Side-chain replacements in a nanobody against acyl carrier protein

The starting design is a nanobody (VHH) that sits against a largely helical face of its target, an acyl carrier protein from Betaproteobacteria.

Target sequence: MDQEIEILKQYIRNETGHTGPIEPDDDLLKTGLLDSFSIVSLAMFAQEHFGVEFEGDDLVRENLASLSSLVALIRRRSTSE

Starting nanobody: QVKLQESGGGLVQPGGSLRLSCASSVPVRSIDSTGWYRQAPGKQRELVAGIYRDGRTVYADSVKGRFTISRDDAKNTVFLQMNSLTTEDTAVYYCNALLETGDSARYYWGQGTQVTVSS

Modelled complex:
């Protein structure tokens, strides 16, 4: 079970009220599930919850637009210096 | 490379007002969206207000009717007018900008400005 994915899904459900499926590779912006502001809020939640610090170069659409890309970023920052 | 500089924070009594500025090193009309976020000690950074390139605005429920976001293209600055402040508004306020180019998009943060609402 991918605990990072489920934690991020729950955050999104809590903030948006969305109850349908959220696939890890779904583009959160193109599907309209999140907007430009709420995707930043998701990234900030992830940073605090998982105890990682994102750098300015991390905060790009490629890293933030899906749960799978955001988890990959979280894992890189958890194991890299 | 976009540089954002927040200013206008400070100490204010409950019921007071402050106006925050986010100065941009690039024309603000070229920015796809600009948001004000805030973070109180021990809390998550949360969206306060945002403005899109086309002028549409969004606000957190907790600030609706009290805060106004606006953009001045001539000054390359986005403003947050904060009225009827309460101690619950005490936080560091951050400016954030999204620039999209083709298939890429990048977010930029300012360094923050402290707002303290206290008797």
């Amino acid at each position: 079970m991918d605990q990072e994915i489920e934690i991020l899904k729950q955050y999104i459900r809590n903030e948006t009220g969305h109850t349908g499926p959220i696939e890890p590779d779904d583009d959160l912006l193109k599907t309209g599930l999140l907007d430009s502001f709420s995707i930043v809020s998701l990234a900030m939640f992830a940073q605090e919850h998982f105890g990682v610090e994102f750098e300015g170069d991390d905060l790009v659409r490629e890293n933030l637009a899906s749960l799978s890309s955001l988890v990959a970023l979280i894992r890189r920052r958890s194991t890299s210096e | 490379q976009v540089k954002l500089q927040e200013s206008g924070g400070g100490l204010v009594q409950p019921g007071g007002s402050l106006r925050l500025s986010c100065a941009s090193s690039v024309p603000v009309r070229s920015i796809d969206s600009t948001g004000w976020y805030r973070q109180a000690p021990g809390k998550q950074r949360e969206l306060v207000a945002g403005i899109y390139r086309d002028g549409r605005t969004v606000y957190a429920d907790s600030v609706k009717g009290r805060f106004t976001i606006s953009r001045d293209d001539a000054k390359n600055t986005v403003f947050l007018q904060m009225n009827s402040l309460t101690t619950e508004d005490t936080a560091v306020y951050y400016c954030n900008a999204l620039l999209e180019t083709g298939d890429s998009a990048r977010y930029y943060w300012g360094q923050g400005t402290q707002v303290t609402v206290s008797s």

All structures and outcomes here are computed predictions, and none has been measured. Residues are numbered sequentially along each chain, not by an antibody scheme.

The binder surrounds target F37 with S33 of CDR1, Y52 and V58 of CDR2, and framework L47, while framework Y37 hydrogen-bonds to its backbone. Framework Q44, R45 and W109 together cover target V40, M44, F45 and E48. In CDR3, A105, R106 and Y107 run alongside target residues D57 to R61. Each variant is compared with its parent, the best design so far.

1. S104->E, in CDR3, leaves predicted affinity about the same. The serine only grazes target E62, and the glutamate finds no lasting partner, so there seems little to gain or lose. The parent is kept.

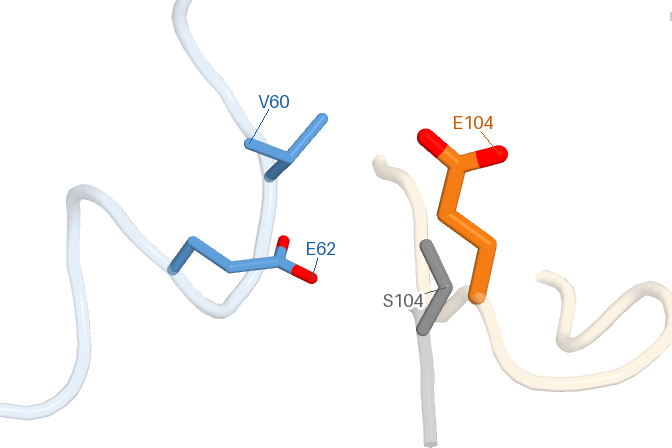
S104->E near target V60 and E62, with the old side chain in gray, the new one in orange and target residues in blue. The close-ups each come from a single predicted structure, whose polar contacts are dashed; the description keeps to bonds found in a majority of the models.

2. A105->S, also in CDR3, ranks level with the parent and is not adopted. Both residues form a backbone-to-backbone hydrogen bond with target R61, and the added hydroxyl makes no new contact.

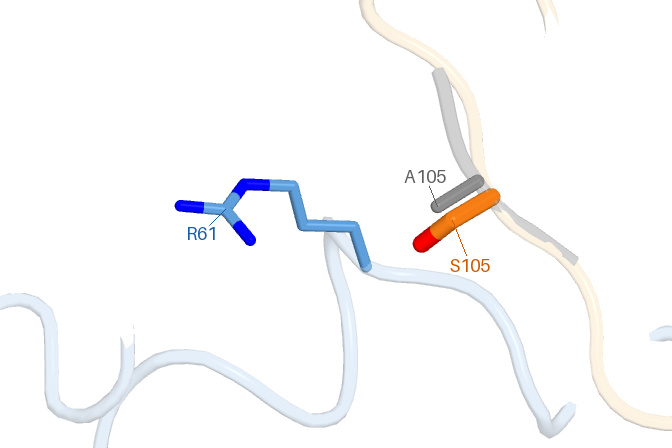
A105->S beside target R61.

3. T34->V, in CDR1, gives a better predicted binder and becomes the parent. A methyl replaces a hydroxyl, but either residue only brushes target F37. Elsewhere, binder R106 gains a hydrogen bond to the backbone of target G56. The effect may be indirect, since the contacts at position 34 do not explain it.

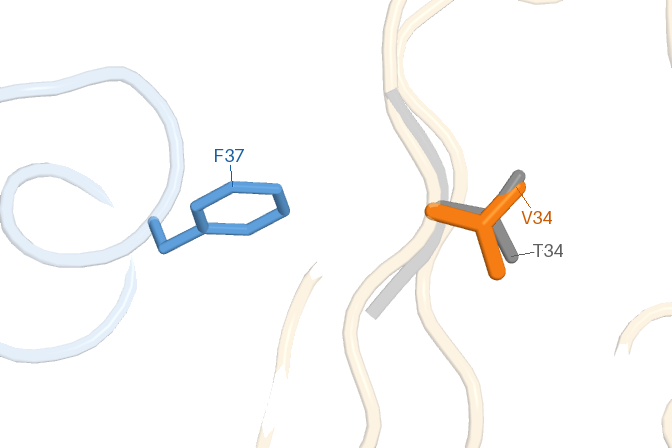
T34->V near target F37.

4. With A105->G, predicted affinity increases, and the glycine is carried forward. The backbone hydrogen bond to target R61 survives, while the alanine's packing against that residue disappears. Glycine may let the loop settle more comfortably, although the contacts show no clear cause.

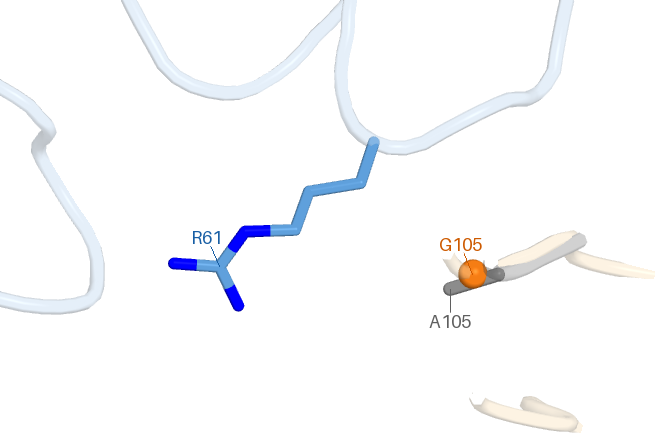
A105->G beside target R61.

5. Y107->I, in CDR3, ranks far worse and is dropped. The tyrosine lies against target I39, V40, L59 and L64 and hydrogen-bonds to the backbones of target S36 and L59. Isoleucine retains only the packing against V40 and L59. Hydrophobicity alone appears insufficient here, probably because a short, branched side chain lacks the reach and hydrogen-bond donor of the tyrosine ring.

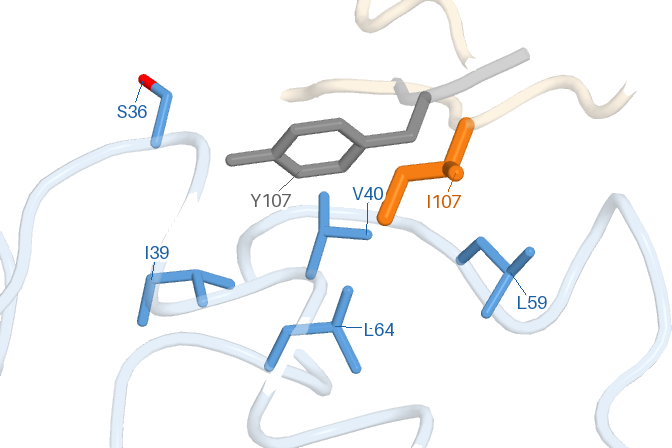
Y107->I among target S36, I39, V40, L59 and L64.

6. G102->R, in CDR3, makes no appreciable difference to the ranking. Neither residue stays in contact with the target, so the new positive charge has no evident partner. The parent stands.

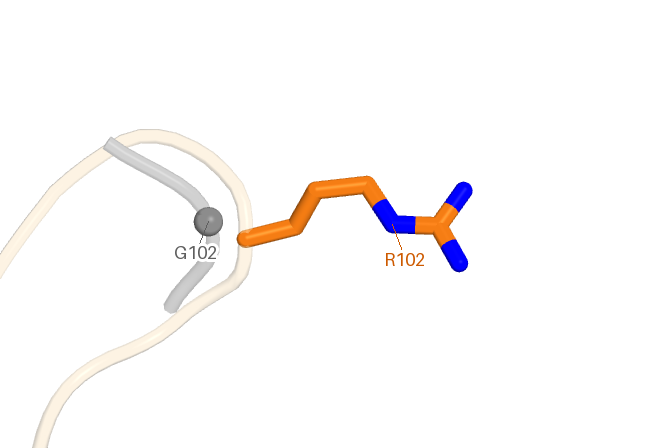
G102->R, with no target residue close enough to be drawn.

7. R106->V causes a large decrease in predicted affinity. The arginine forms a salt bridge with target D57, hydrogen-bonds to the backbone of target G56 and rests against target V60. Valine, short and uncharged, merely skims target L59 and V60. In this parent, nothing appears to make up for the lost contacts, and arginine is retained.

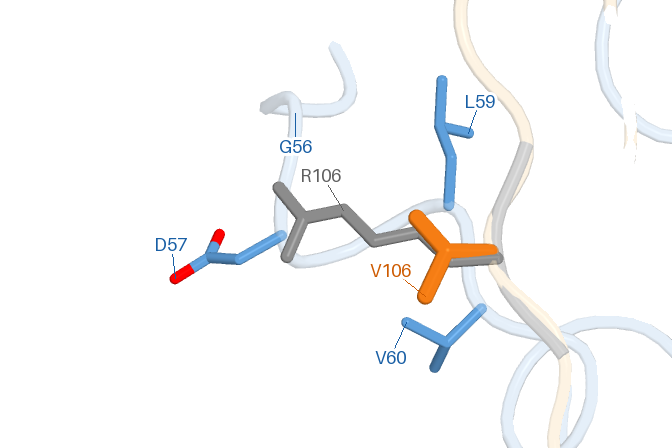
R106->V with target G56, D57, L59 and V60.

8. G35->K/G105->K/R106->Y/Y107->V is a much poorer predicted binder and is discarded. It cannot be placed reliably on the target, so its contacts are unknown. Losing both R106 and Y107 is a plausible cause, given variants 5 and 7, but lysine at CDR1 position 35 could also crowd target F37.

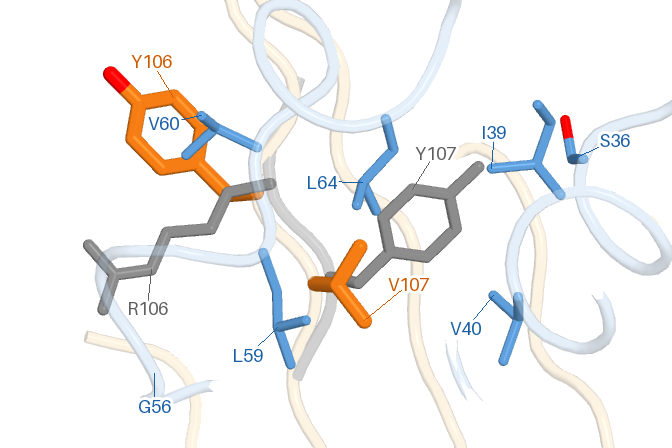
Y107->V and R106->Y laid onto the parent's pose, with target S36, I39, V40, G56, L59, V60 and L64.

9. Y52->F/D103->Y/R106->V/Y107->W ranks about the same as the parent, which is kept. Valine again gives up the arginine's contacts, but tryptophan preserves those of Y107 and adds packing against target L29, S36, V60 and R61. Binder F52 lies against target D35 and F37, while position 103 of CDR3 still hardly meets target R61. Because R106->V alone is so costly, the other replacements probably compensate: a neutral result can conceal opposing effects.

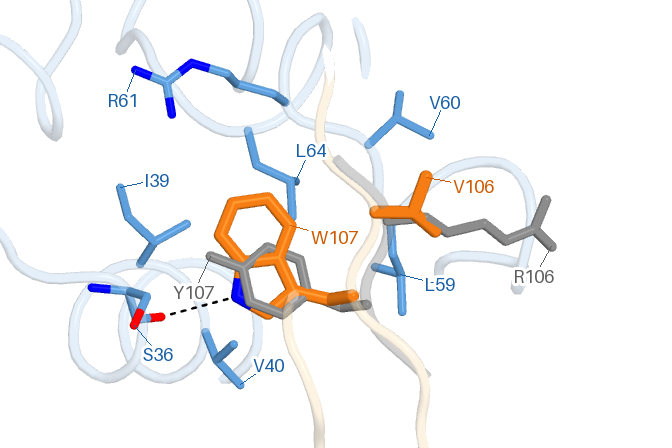
Y107->W and R106->V with target S36, I39, V40, L59, V60, R61 and L64.

10. Y107->W alone increases predicted affinity and gives the new parent. The larger indole ring contacts target L29, S36, I39, V40, L59, V60, R61 and L64, and the hydrogen bonds to the S36 and L59 backbones persist. Binder S33 and Y52 also gain hydrogen bonds to target S36 and D35, respectively. Tryptophan seems to fill this mostly hydrophobic pocket more completely while still offering a donor.

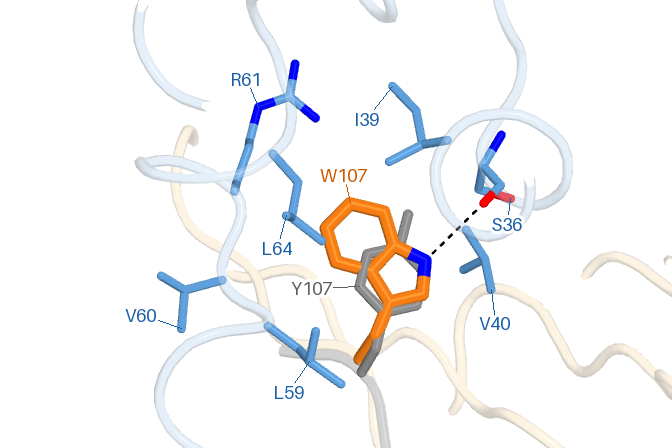
Y107->W among target S36, I39, V40, L59, V60, R61 and L64.

11. S33->D, in CDR1, ranks worse, so the parent is unchanged. Aspartate keeps the serine's contacts with target S36 and F37 and adds packing against S36. However, binder E100 loses a salt bridge with target R61, and W107 loses its hydrogen bond to the target S36 backbone. These losses may outweigh the gains, which include new packing by binder Y37 and Y52.

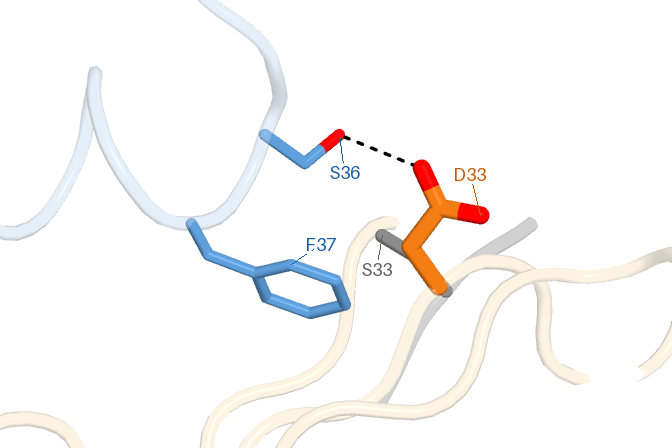
S33->D beside target S36 and F37.

12. R29->S/I31->L/S33->D/V58->K is a better predicted binder, and all four replacements are carried forward. CDR1 positions 29 and 31 have no persistent target contact before or after. D33 sits as in variant 11, and W107 again loses its bond to target S36. In CDR2, K58 maintains the valine's packing against target F37 and adds a salbridge to target D35, as suits a long hydrocarbon chain with a charged tip. This is a likely source of the gain, but no variant isolates it.

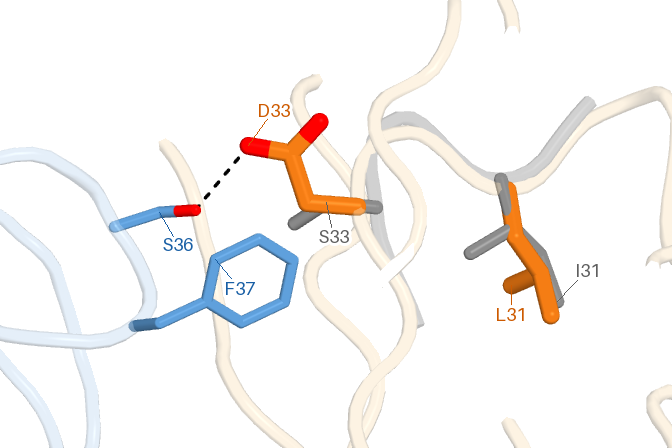
S33->D and I31->L with target S36 and F37.

13. With D33->N/G35->S/G50->V/G105->E, predicted affinity decreases sharply, and the variant is set aside. E105 gains a salt bridge with target R61, and V50 in CDR2 presses against target F37. Meanwhile, binder positions 33, 37 and 52 lose their hydrogen bonds to target S36, F37 and D35, respectively. Added bulk around F37 may disturb that network more than the new contacts can repay.

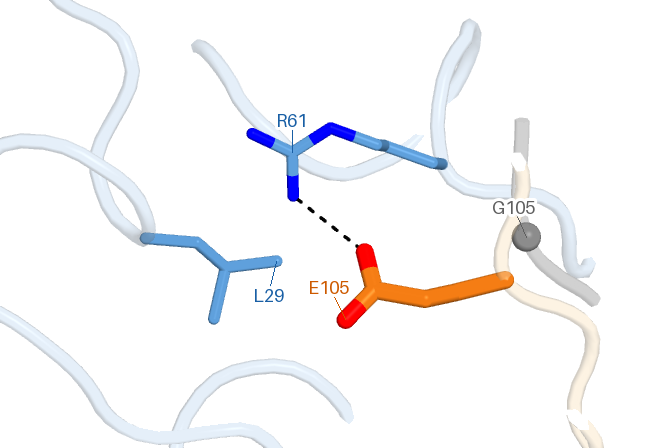
G105->E with target L29 and R61.

14. G35->N/G50->A/Y52->M/R106->I ranks far worse and is rejected. No dependable binding arrangement emerges, so the cause is uncertain. The variant enlarges both glycines near target F37 and removes the tyrosine that hydrogen-bonds to target D35, as well as the arginine beside target V60.

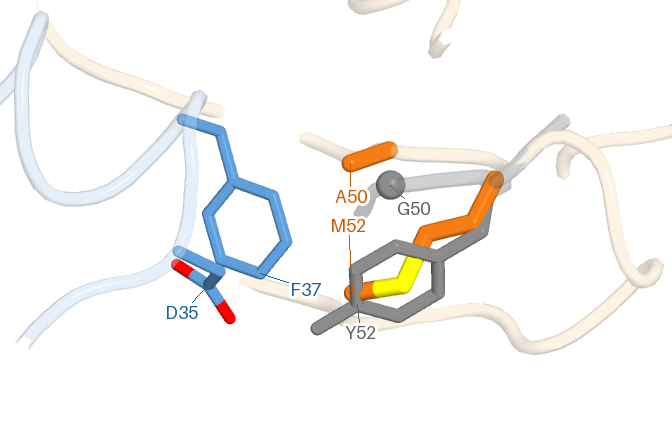
Y52->M and G50->A with target D35 and F37.

15. G50->S/I51->L/Y52->E/S104->A yields a much poorer predicted binder, and the parent stays. E52 puts a negative charge beside target D35, where tyrosine offers a hydrogen bond, and gives up the ring's packing against target F37. S50 now meets F37 while binder K58 loses that contact, and L51 remains peripheral. A104 forfeits the hydrogen bond that serine makes to target E62 in this parent. Charge repulsion probably contributes, though its share cannot be separated.

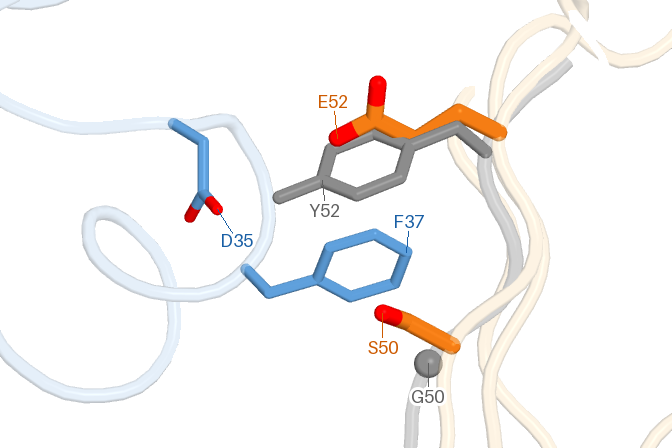
Y52->E and G50->S with target D35 and F37.

16. G35->A leaves the ranking essentially unchanged and is not kept. The added methyl reaches target F37, but binder K58 ceases to pack there. One contact seems simply to be traded for another.

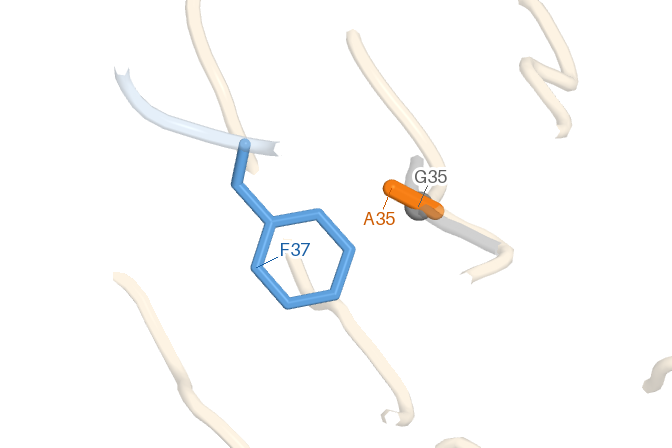
G35->A beside target F37.

17. R106->P greatly decreases predicted affinity and is dropped. In this parent the arginine's only steady contact is packing against target V60, which proline reduces to a graze. Binder G105 also loses its backbone hydrogen bond with target R61, and W107 its contact with target L29. Proline's constrained backbone probably distorts this stretch of CDR3.

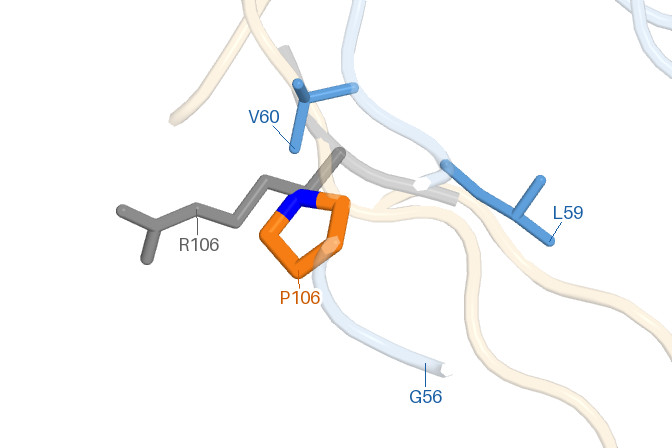
R106->P near target G56, L59 and V60.

18. D33->N/G50->K/I51->F/E100->S ranks far below the parent, which is retained. The nanobody adopts a different pose, with N33 hydrogen-bonded to the backbone of target T16 and S100 to target H18. K50 just reaches target E15, and F51 has no stable contact. Lysine may be too large for the original space beside target F37, but its effect is not tested alone.

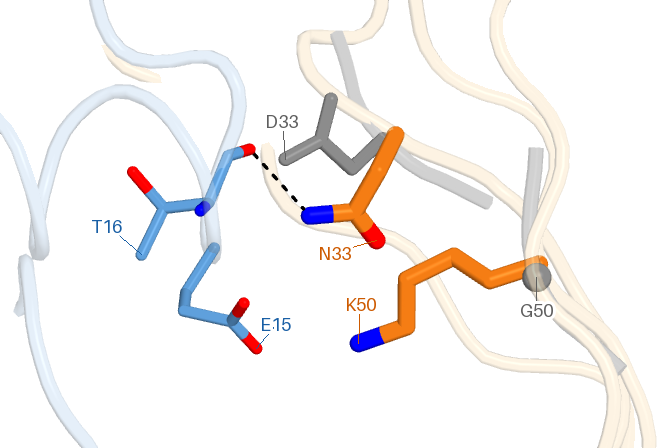
D33->N and G50->K near target E15 and T16, with the parent laid onto the new pose.

19. G105->Y is about as good a predicted binder as the parent, so glycine stays. Tyrosine keeps the backbone hydrogen bond with target R61 and lies against target L29 and R61. Binder W107 loses its L29 contact but regains its bond to the target S36 backbone. A large residue evidently fits, so small size alone cannot explain variant 4.

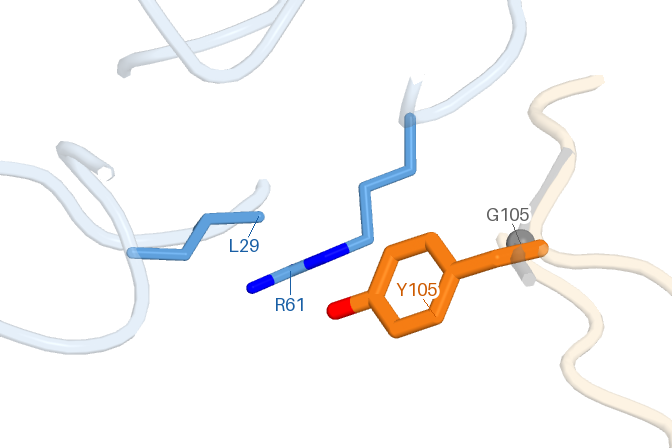
G105->Y with target L29 and R61.

The best design overall is variant 12, which carries R29->S/I31->L/S33->D/T34->V/V58->K/A105->G/Y107->W relative to the start. It ranks far better than the starting nanobody, and its interface is predicted with confidence.

Final nanobody: QVKLQESGGGLVQPGGSLRLSCASSVPVSSLDDVGWYRQAPGKQRELVAGIYRDGRTKYADSVKGRFTISRDDAKNTVFLQMNSLTTEDTAVYYCNALLETGDSGRWYWGQGTQVTVSS

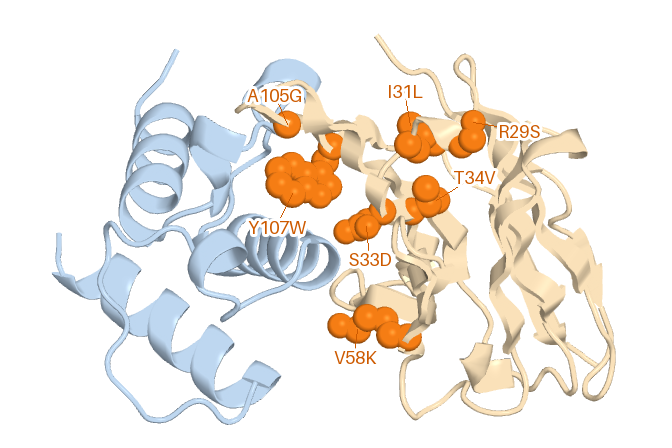
The final complex, with the target in pale blue, the binder in pale orange and side chains that differ from the start as orange spheres.

The predictions favor a large aromatic residue at binder position 107, with tryptophan the best of those tried, in the pocket lined by target L29, I39, V40, L59 and L64. Beside it they favor arginine at 106 and a CDR3 backbone that pairs with target L59 and R61. Position 105 is more permissive, with glycine and tyrosine ranking alike. Framework Y37, R45 and W109 cover target V40 and M44, although no variant tests them.

Around target D35, S36 and F37, the favored design has tyrosine at binder position 52 and lysine at 58, each combining packing against F37 with a polar bond to D35. The evidence for both comes from combined replacements, and aspartate at 33 is unfavorable on its own. The predictions argue against a short aliphatic residue at 107 and valine or proline at 106. Less certainly, they also disfavor a negative charge at 52, replacing the glycine at 50, or anything larger than alanine at 35, where room for target F37 appears to matter.